Target, a DUF2262 domain-containing protein from Fusobacterium (possibly one domain of it): MKDEKELSEEEIREVIEKTLKNLNPLLKKAENNRNQLIELLKEKDYIELANEWIAGAEEVEGKEGYYLIDDEEVHIPITEEEFEKSISCRGGIGATIGLDGELDFISIYFVFEPDYFAGHCIEGYINEDGSFSINGLAG

Starting design, a 68-residue minibinder: NKNKPFKFTAPDPDDVPKMKLEPLSTYPVHLFYVDENGEPKVLIVSRDGDKLILYIMYAEEYLKMISQ

Predicted complex (target, then binder):
């Protein structure tokens, strides 16, 4: 059984170092899986979900079906191309780690420009082979 | 194909001993750095029971998140 001990500065550095040694190769594997991510999001109806979120934004006066997102006028339904161009991993990376530095899992947070989901991100996981899984909206 | 690389650059583990952790006495602990592309980032370590949560994100986004 692991005690809930307080870690020293050096122990925290060691955990960070150990995590980065495991994380960095995995990030390299993940770099080329954008298309895998996009296909997964389409299968899970995230384009339709984006349309629902966009429709909750401020309407553009005099332009039916247009909404203001990040100072851009966005028409719904958005196209697959618009959805694909908008996504990035700028939301960041999370890693859940045991106190001994053992990596449990890696989260990745996808965001959109324009911000279709009003400040929410899509939380995913990076699998051992560098492919993505999707948990859902978070924020 | 117009897809840009899905790249997120974390620190080199060999550089961590040289980096400043802030604060030293309480969670979350921060490591601010500039990545290999010149972009300011932060690595944050939080405690959740018997687990640590490590986040790496753009420093600008983190600072926005913690401001009111």

The site combines a target helix bearing I12, R13, I16 and L20, a strand running through I93, A95 and I97, and a patch around L37, F110 and F132. All structures and binding outcomes here are computed, not measured. Each candidate mutates the binder template, the best design so far, and is compared with it.

## Candidate 1

Binder F6, in a loop, contacts target E31, R34, L37, F110 and F132; strand residue L54 contacts target T19 and I97. What do F6H and L54F do?

Prediction: The calculation finds little difference, so the template stays. The pose shifts: H6 hydrogen-bonds to target E31 and G91 but leaves the hydrophobic patch, while F54 adds target I16 and L20. Gains and losses may cancel.

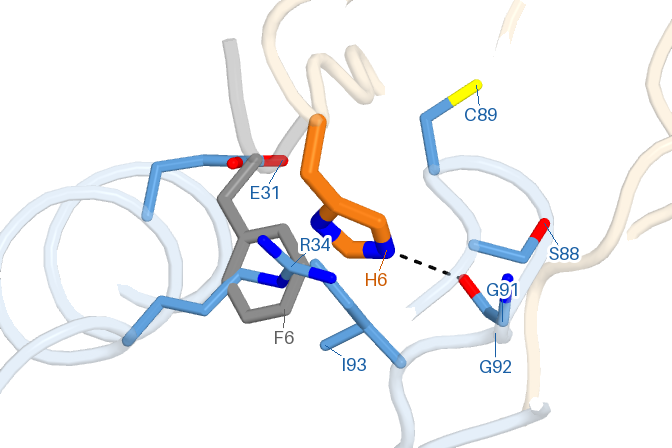
F6H near target E31, R34, C89 and G91, with the old side chain gray, the new orange and target residues blue. Here and below, any dashes link polar atoms that lie close in one sampled model; the text goes by what most predictions agree on, which may be fewer bonds.

## Candidate 2

Binder L54 also forms a backbone hydrogen bond with target A95. How does L54N fare?

Prediction: It is strongly disfavored by the calculation, and no reliable pose emerges. A polar amide probably suits these largely nonpolar surroundings poorly.

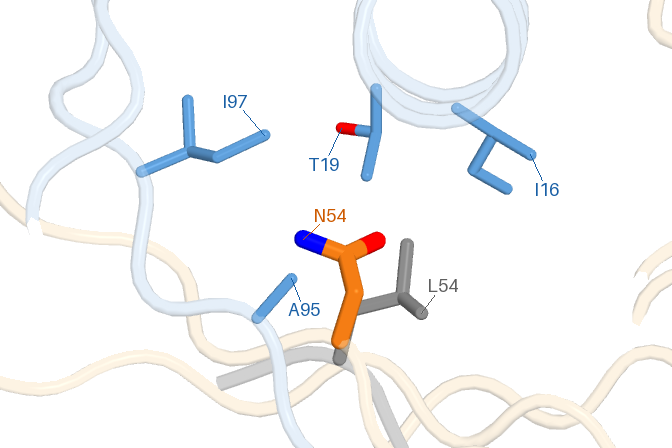
L54N with target I16, T19, A95 and I97.

## Candidate 3

On the same binder strand, I56 pairs with the backbone of target I93, and Y58 rests against target R90. What follows from I56T and Y58R?

Prediction: Predicted affinity decreases. T56 keeps the pairing, while R58 puts a positive charge beside target R90. Repulsion is plausible, though threonine's greater polarity could also contribute.

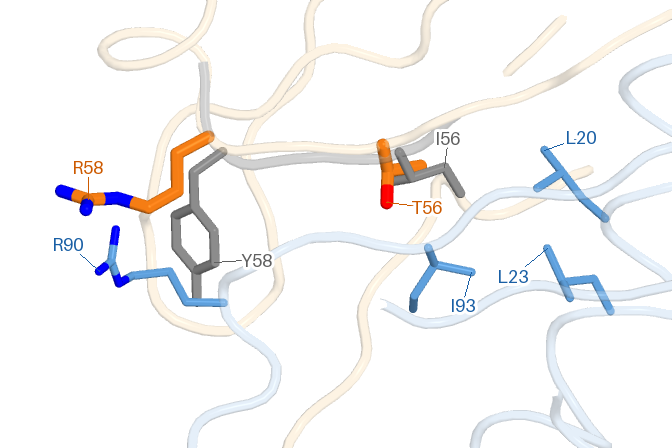
I56T and Y58R with target L20, L23, R90 and I93.

## Candidate 4

Binder loop residue P11 contacts target L20 and hydrogen-bonds through its backbone to target N24, which binder D12 only grazes. What about P11L with D12F?

Prediction: The calculation disfavors the pair. F12 reaches target L20, L23, L27 and I93 and takes over the N24 bond, but L11 has no lasting contact and binder P13 loses target E17 and K21. The loop may rearrange at a cost.

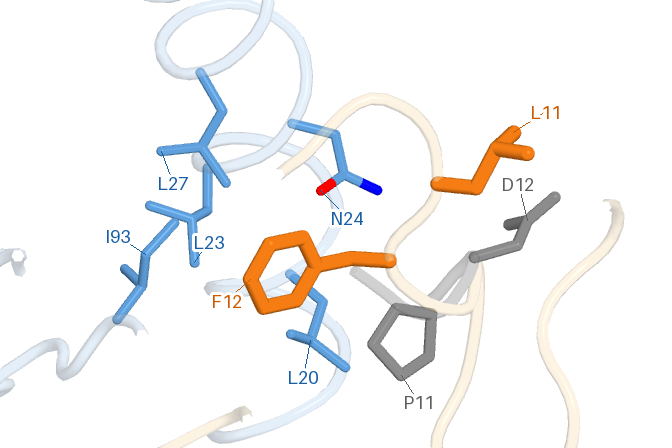
P11L and D12F with target L20, L23, N24, L27 and I93, the old binder overlaid on the new pose.

## Candidate 5

Binder loop residue L24 touches target E9, and Y58 touches target R90. What is the effect of L24M and Y58I?

Prediction: Predicted affinity is about unchanged, and the template stays. Both contacts persist, and binder E39 gains a salt bridge to target R90. Position 58 appears not to need a ring.

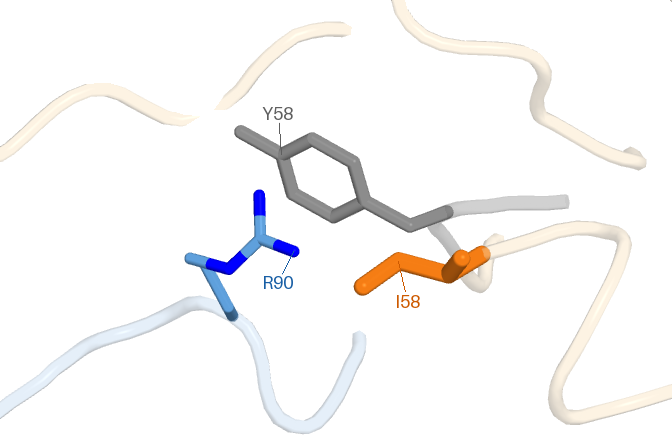
Y58I beside target R90.

## Candidate 6

Binder strand residue L21 contacts target R13, while L43, on another strand, contacts target I16 and L20. How do L21G and L43Y fare?

Prediction: Predicted affinity decreases sharply. G21 offers only a backbone hydrogen bond to target E9, and Y43 keeps L20 but loses I16. Lost packing is a likely cause, though the mutations cannot be separated.

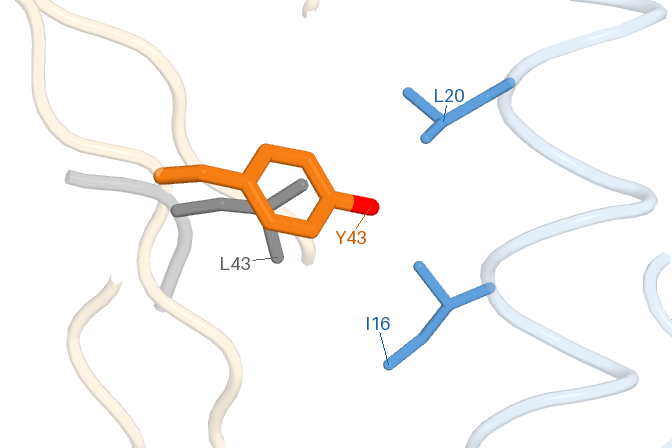
L43Y with target I16 and L20.

## Candidate 7

Binder P11 sits against target L20 and bonds to N24. What does P11K do alone?

Prediction: The calculation disfavors it. K11 still touches target L20, but the N24 bond disappears. Proline's rigid ring may help shape this loop.

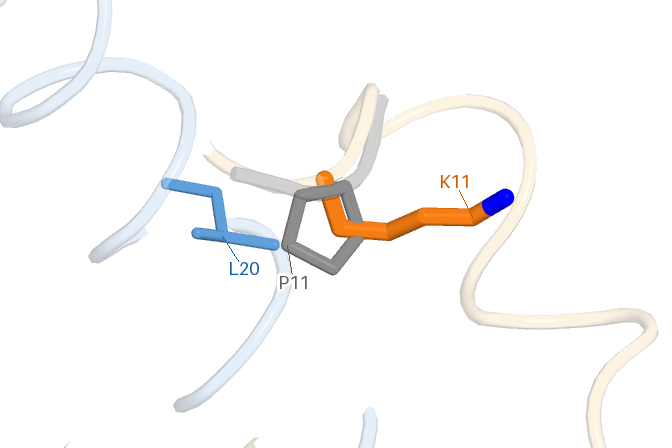
P11K beside target L20.

## Candidate 8

Binder L54 lies mid-strand, touching target T19 and I97 and pairing with A95. What happens with L54P?

Prediction: A large decrease in predicted affinity follows. P54 retains a backbone bond to target A95 and touches I97, but loses T19; binder L43 and I53 also lose contacts. Proline lacks an amide hydrogen and probably distorts the strand.

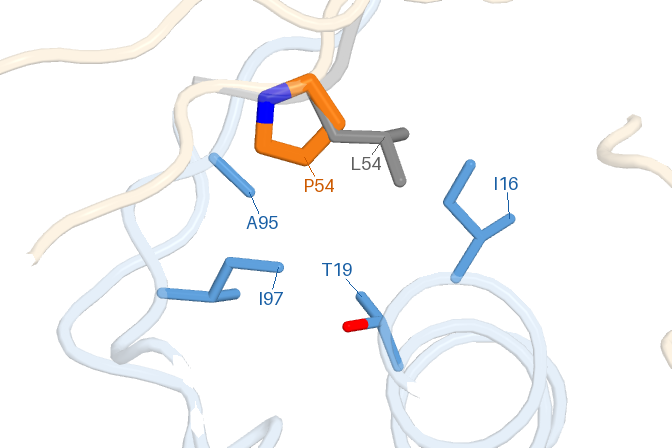
L54P with target I16, T19, A95 and I97.

## Candidate 9

How does P11F change things where the binder's proline meets target L20 and N24?

Prediction: Predicted affinity decreases, although F11 keeps both interactions. Nearby binder F6, K7 and P13 each lose a contact, again suggesting that proline organizes the loop.

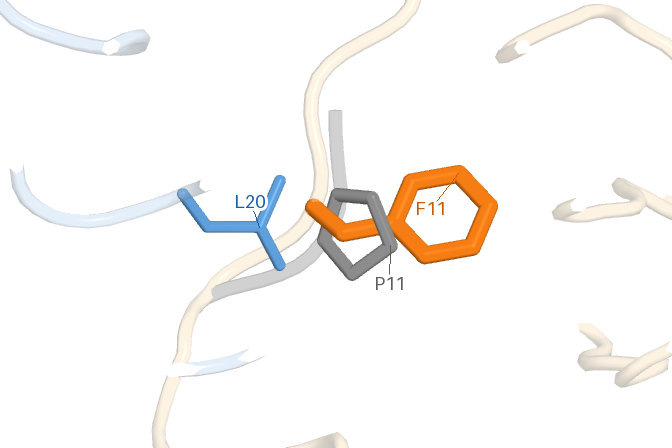
P11F beside target L20.

## Candidate 10

Binder Y27, in a loop, leans on target I12. What comes of Y27K?

Prediction: It is disfavored by the calculation, despite new salt bridges elsewhere. K27 makes no persistent target contact, so the ring probably covers nonpolar I12 better than a flexible, charged chain can.

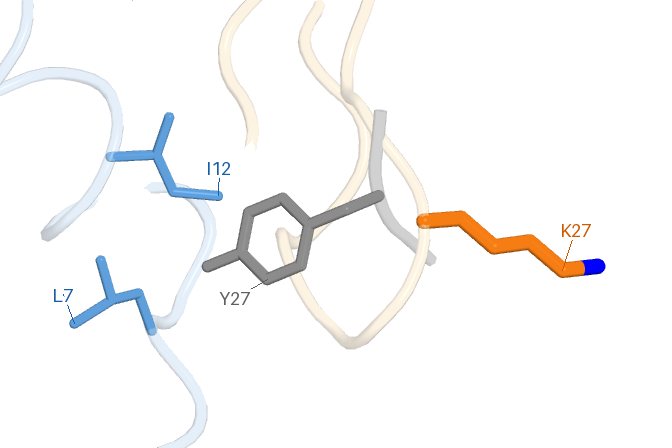
Y27K with target L7 and I12.

## Candidate 11

Binder F6 spans target E31, R34, L37, F110 and F132, while P11 meets target L20 and N24. How do F6L and P11I fare together?

Prediction: The pair decreases predicted affinity. I11 keeps proline's contacts, but L6 retains only target R34 and F132. Both a less filled patch and a looser loop could contribute.

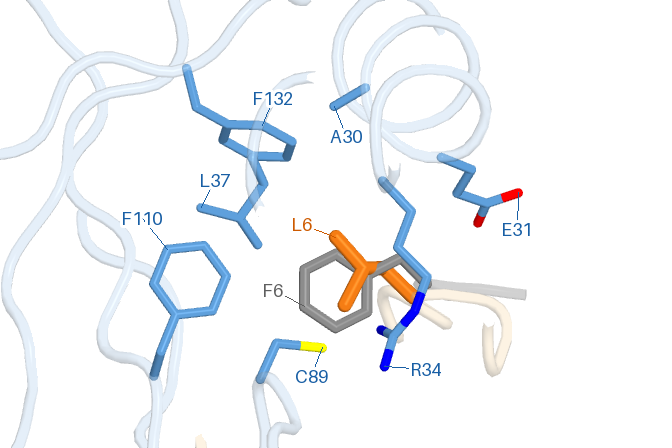
F6L with target E31, R34, L37, F110 and F132.

## Candidate 12

Binder P17, in a helix, touches target E17. What does P17G do?

Prediction: The calculation shows no clear preference, and the template stays. G17 merely brushes target R13 and E17, suggesting that proline's contact here adds little.

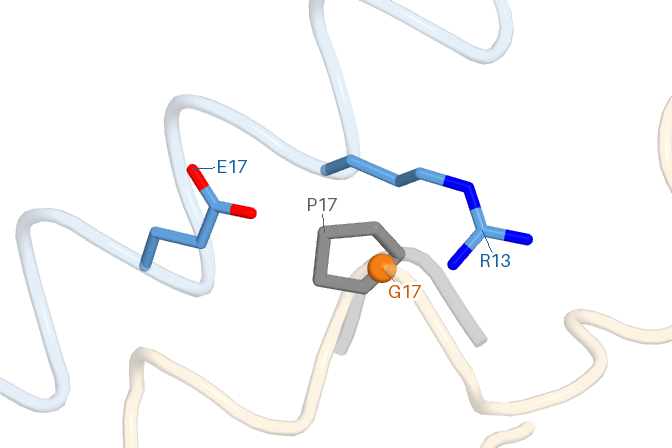
P17G with target R13 and E17.

## Candidate 13

Binder L21 lies against R13 on the target helix. What is the effect of L21Y?

Prediction: It is favored by the calculation and becomes the template. Y21 keeps target R13 and adds E9 and I12. The broader ring probably covers more of the helix, with a hydroxyl compatible with charged neighbors. Elsewhere, binder F8 trades target I93 for F110, while L43 loses target L20 and L54 loses target T19.

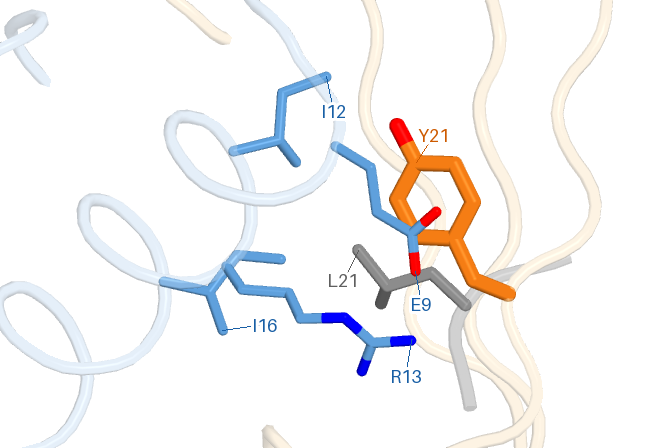
L21Y with target E9, I12, R13 and I16.

## Candidate 14

Binder loop residue K4 hydrogen-bonds to the backbone of target K85 and contacts S88 and E113; binder P17 touches target E17. What do K4A and P17N do?

Prediction: Predicted affinity decreases. A4 only skims target C89, N17 has no stable contact, and the pose shifts, with binder F6 losing target L37, F110 and F132. Since P17G is tolerated, K4A is the likelier cause, though it is untested alone.

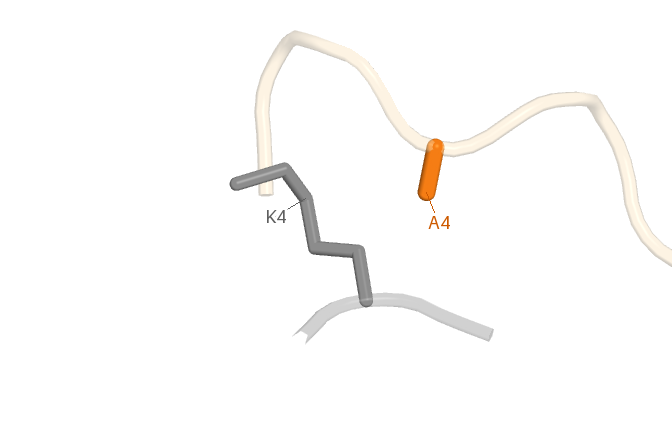
K4A, with the old binder overlaid on the new pose and no target residue close enough to draw.

## Candidate 15

Binder K7 touches target E31 and sits near the like-charged K28. Its loop neighbor F8 now contacts target L27, A30, E31, C89, I108, F110 and F132. What follows from K7E and F8Y?

Prediction: The calculation strongly disfavors them. E7 hardly reaches target C89, and Y8 lies against C89, G92 and I93 instead of the former pocket. That mostly nonpolar pocket may reject a hydroxyl, or target E31 may repel E7.

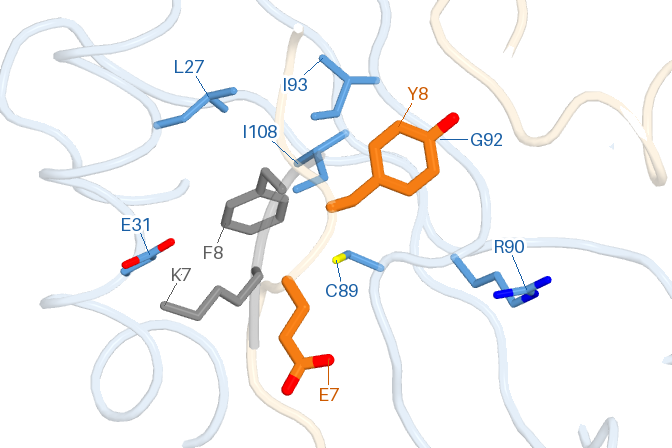
K7E and F8Y with target L27, E31, C89, G92, I93 and I108.

## Candidate 16

On two binder strands, V45 touches target I16 and I53 touches target T96. How do V45M and I53F fare?

Prediction: Predicted affinity decreases. Both larger residues keep the same partners, while binder K51 loses target T96 and L52 loses target V15. Extra bulk may disturb the strands.

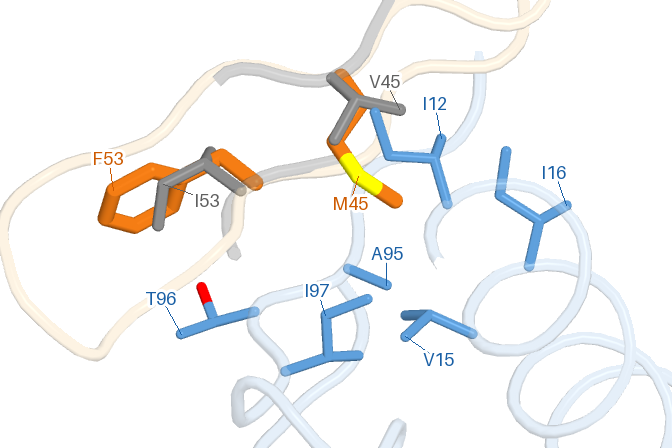
V45M and I53F with target V15, I16, T96 and I97.

## Candidate 17

Binder F6 now contacts target E31, R34, L37, C89, F110 and F132, while L43 only grazes target I16. What do F6W and L43M do?

Prediction: Predicted affinity increases, making this the template. W6 keeps target R34, L37, C89 and F110, drops E31 and F132, and gains I87. M43 settles against target I16 and L20. The larger ring and flexible methionine may both fit better, but neither is tested alone.

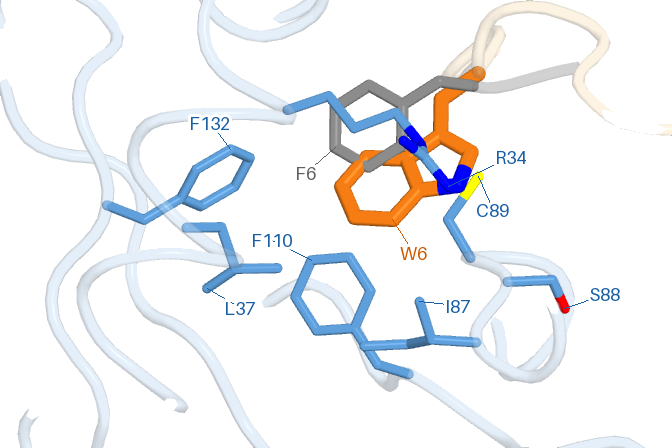
F6W with target R34, L37, I87, C89, F110 and F132.

## What the target wants

The best design carries F6W, L21Y and L43M and is strongly favored over the start by the calculation, with a confidently modelled interface.

Final design: NKNKPWKFTAPDPDDVPKMKYEPLSTYPVHLFYVDENGEPKVMIVSRDGDKLILYIMYAEEYLKMISQ

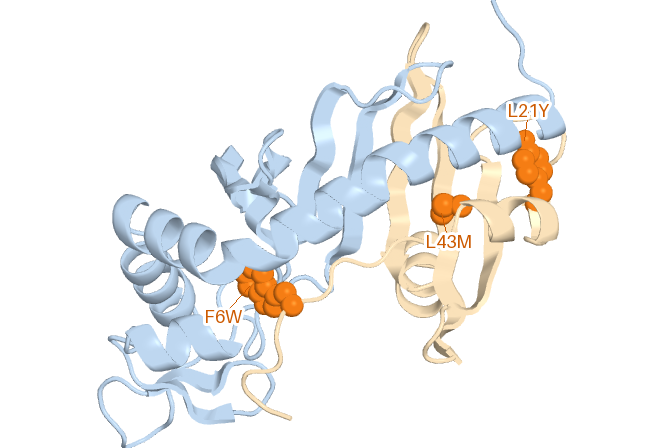
The final complex, with the target pale blue, the binder pale orange and mutated side chains as orange spheres.

At the target's hydrophobic patch around F110, the predictions favor aromatic binder residues: W6, tested alongside M43, and F8. Along the target helix, they favor binder Y21 and Y27 over I12, and nonpolar M43 against I16 and L20. Binder P11 is preferred to every replacement tried, even those preserving its contacts.

Binder L52, L54 and I56 pair their backbones with target I97, A95 and I93. Here the predictions favor an undistorted strand with a hydrophobic residue at 54, avoiding asparagine and proline. Binder positions 17, 24 and 58 tolerate some change.

The predictions also argue against lysine at binder position 27. Less certainly, because these mutations come in pairs, they discourage removing binder K4, combining K7E with F8Y or L21G with L43Y, enlarging 45 and 53 together, and placing a positive charge beside target R90.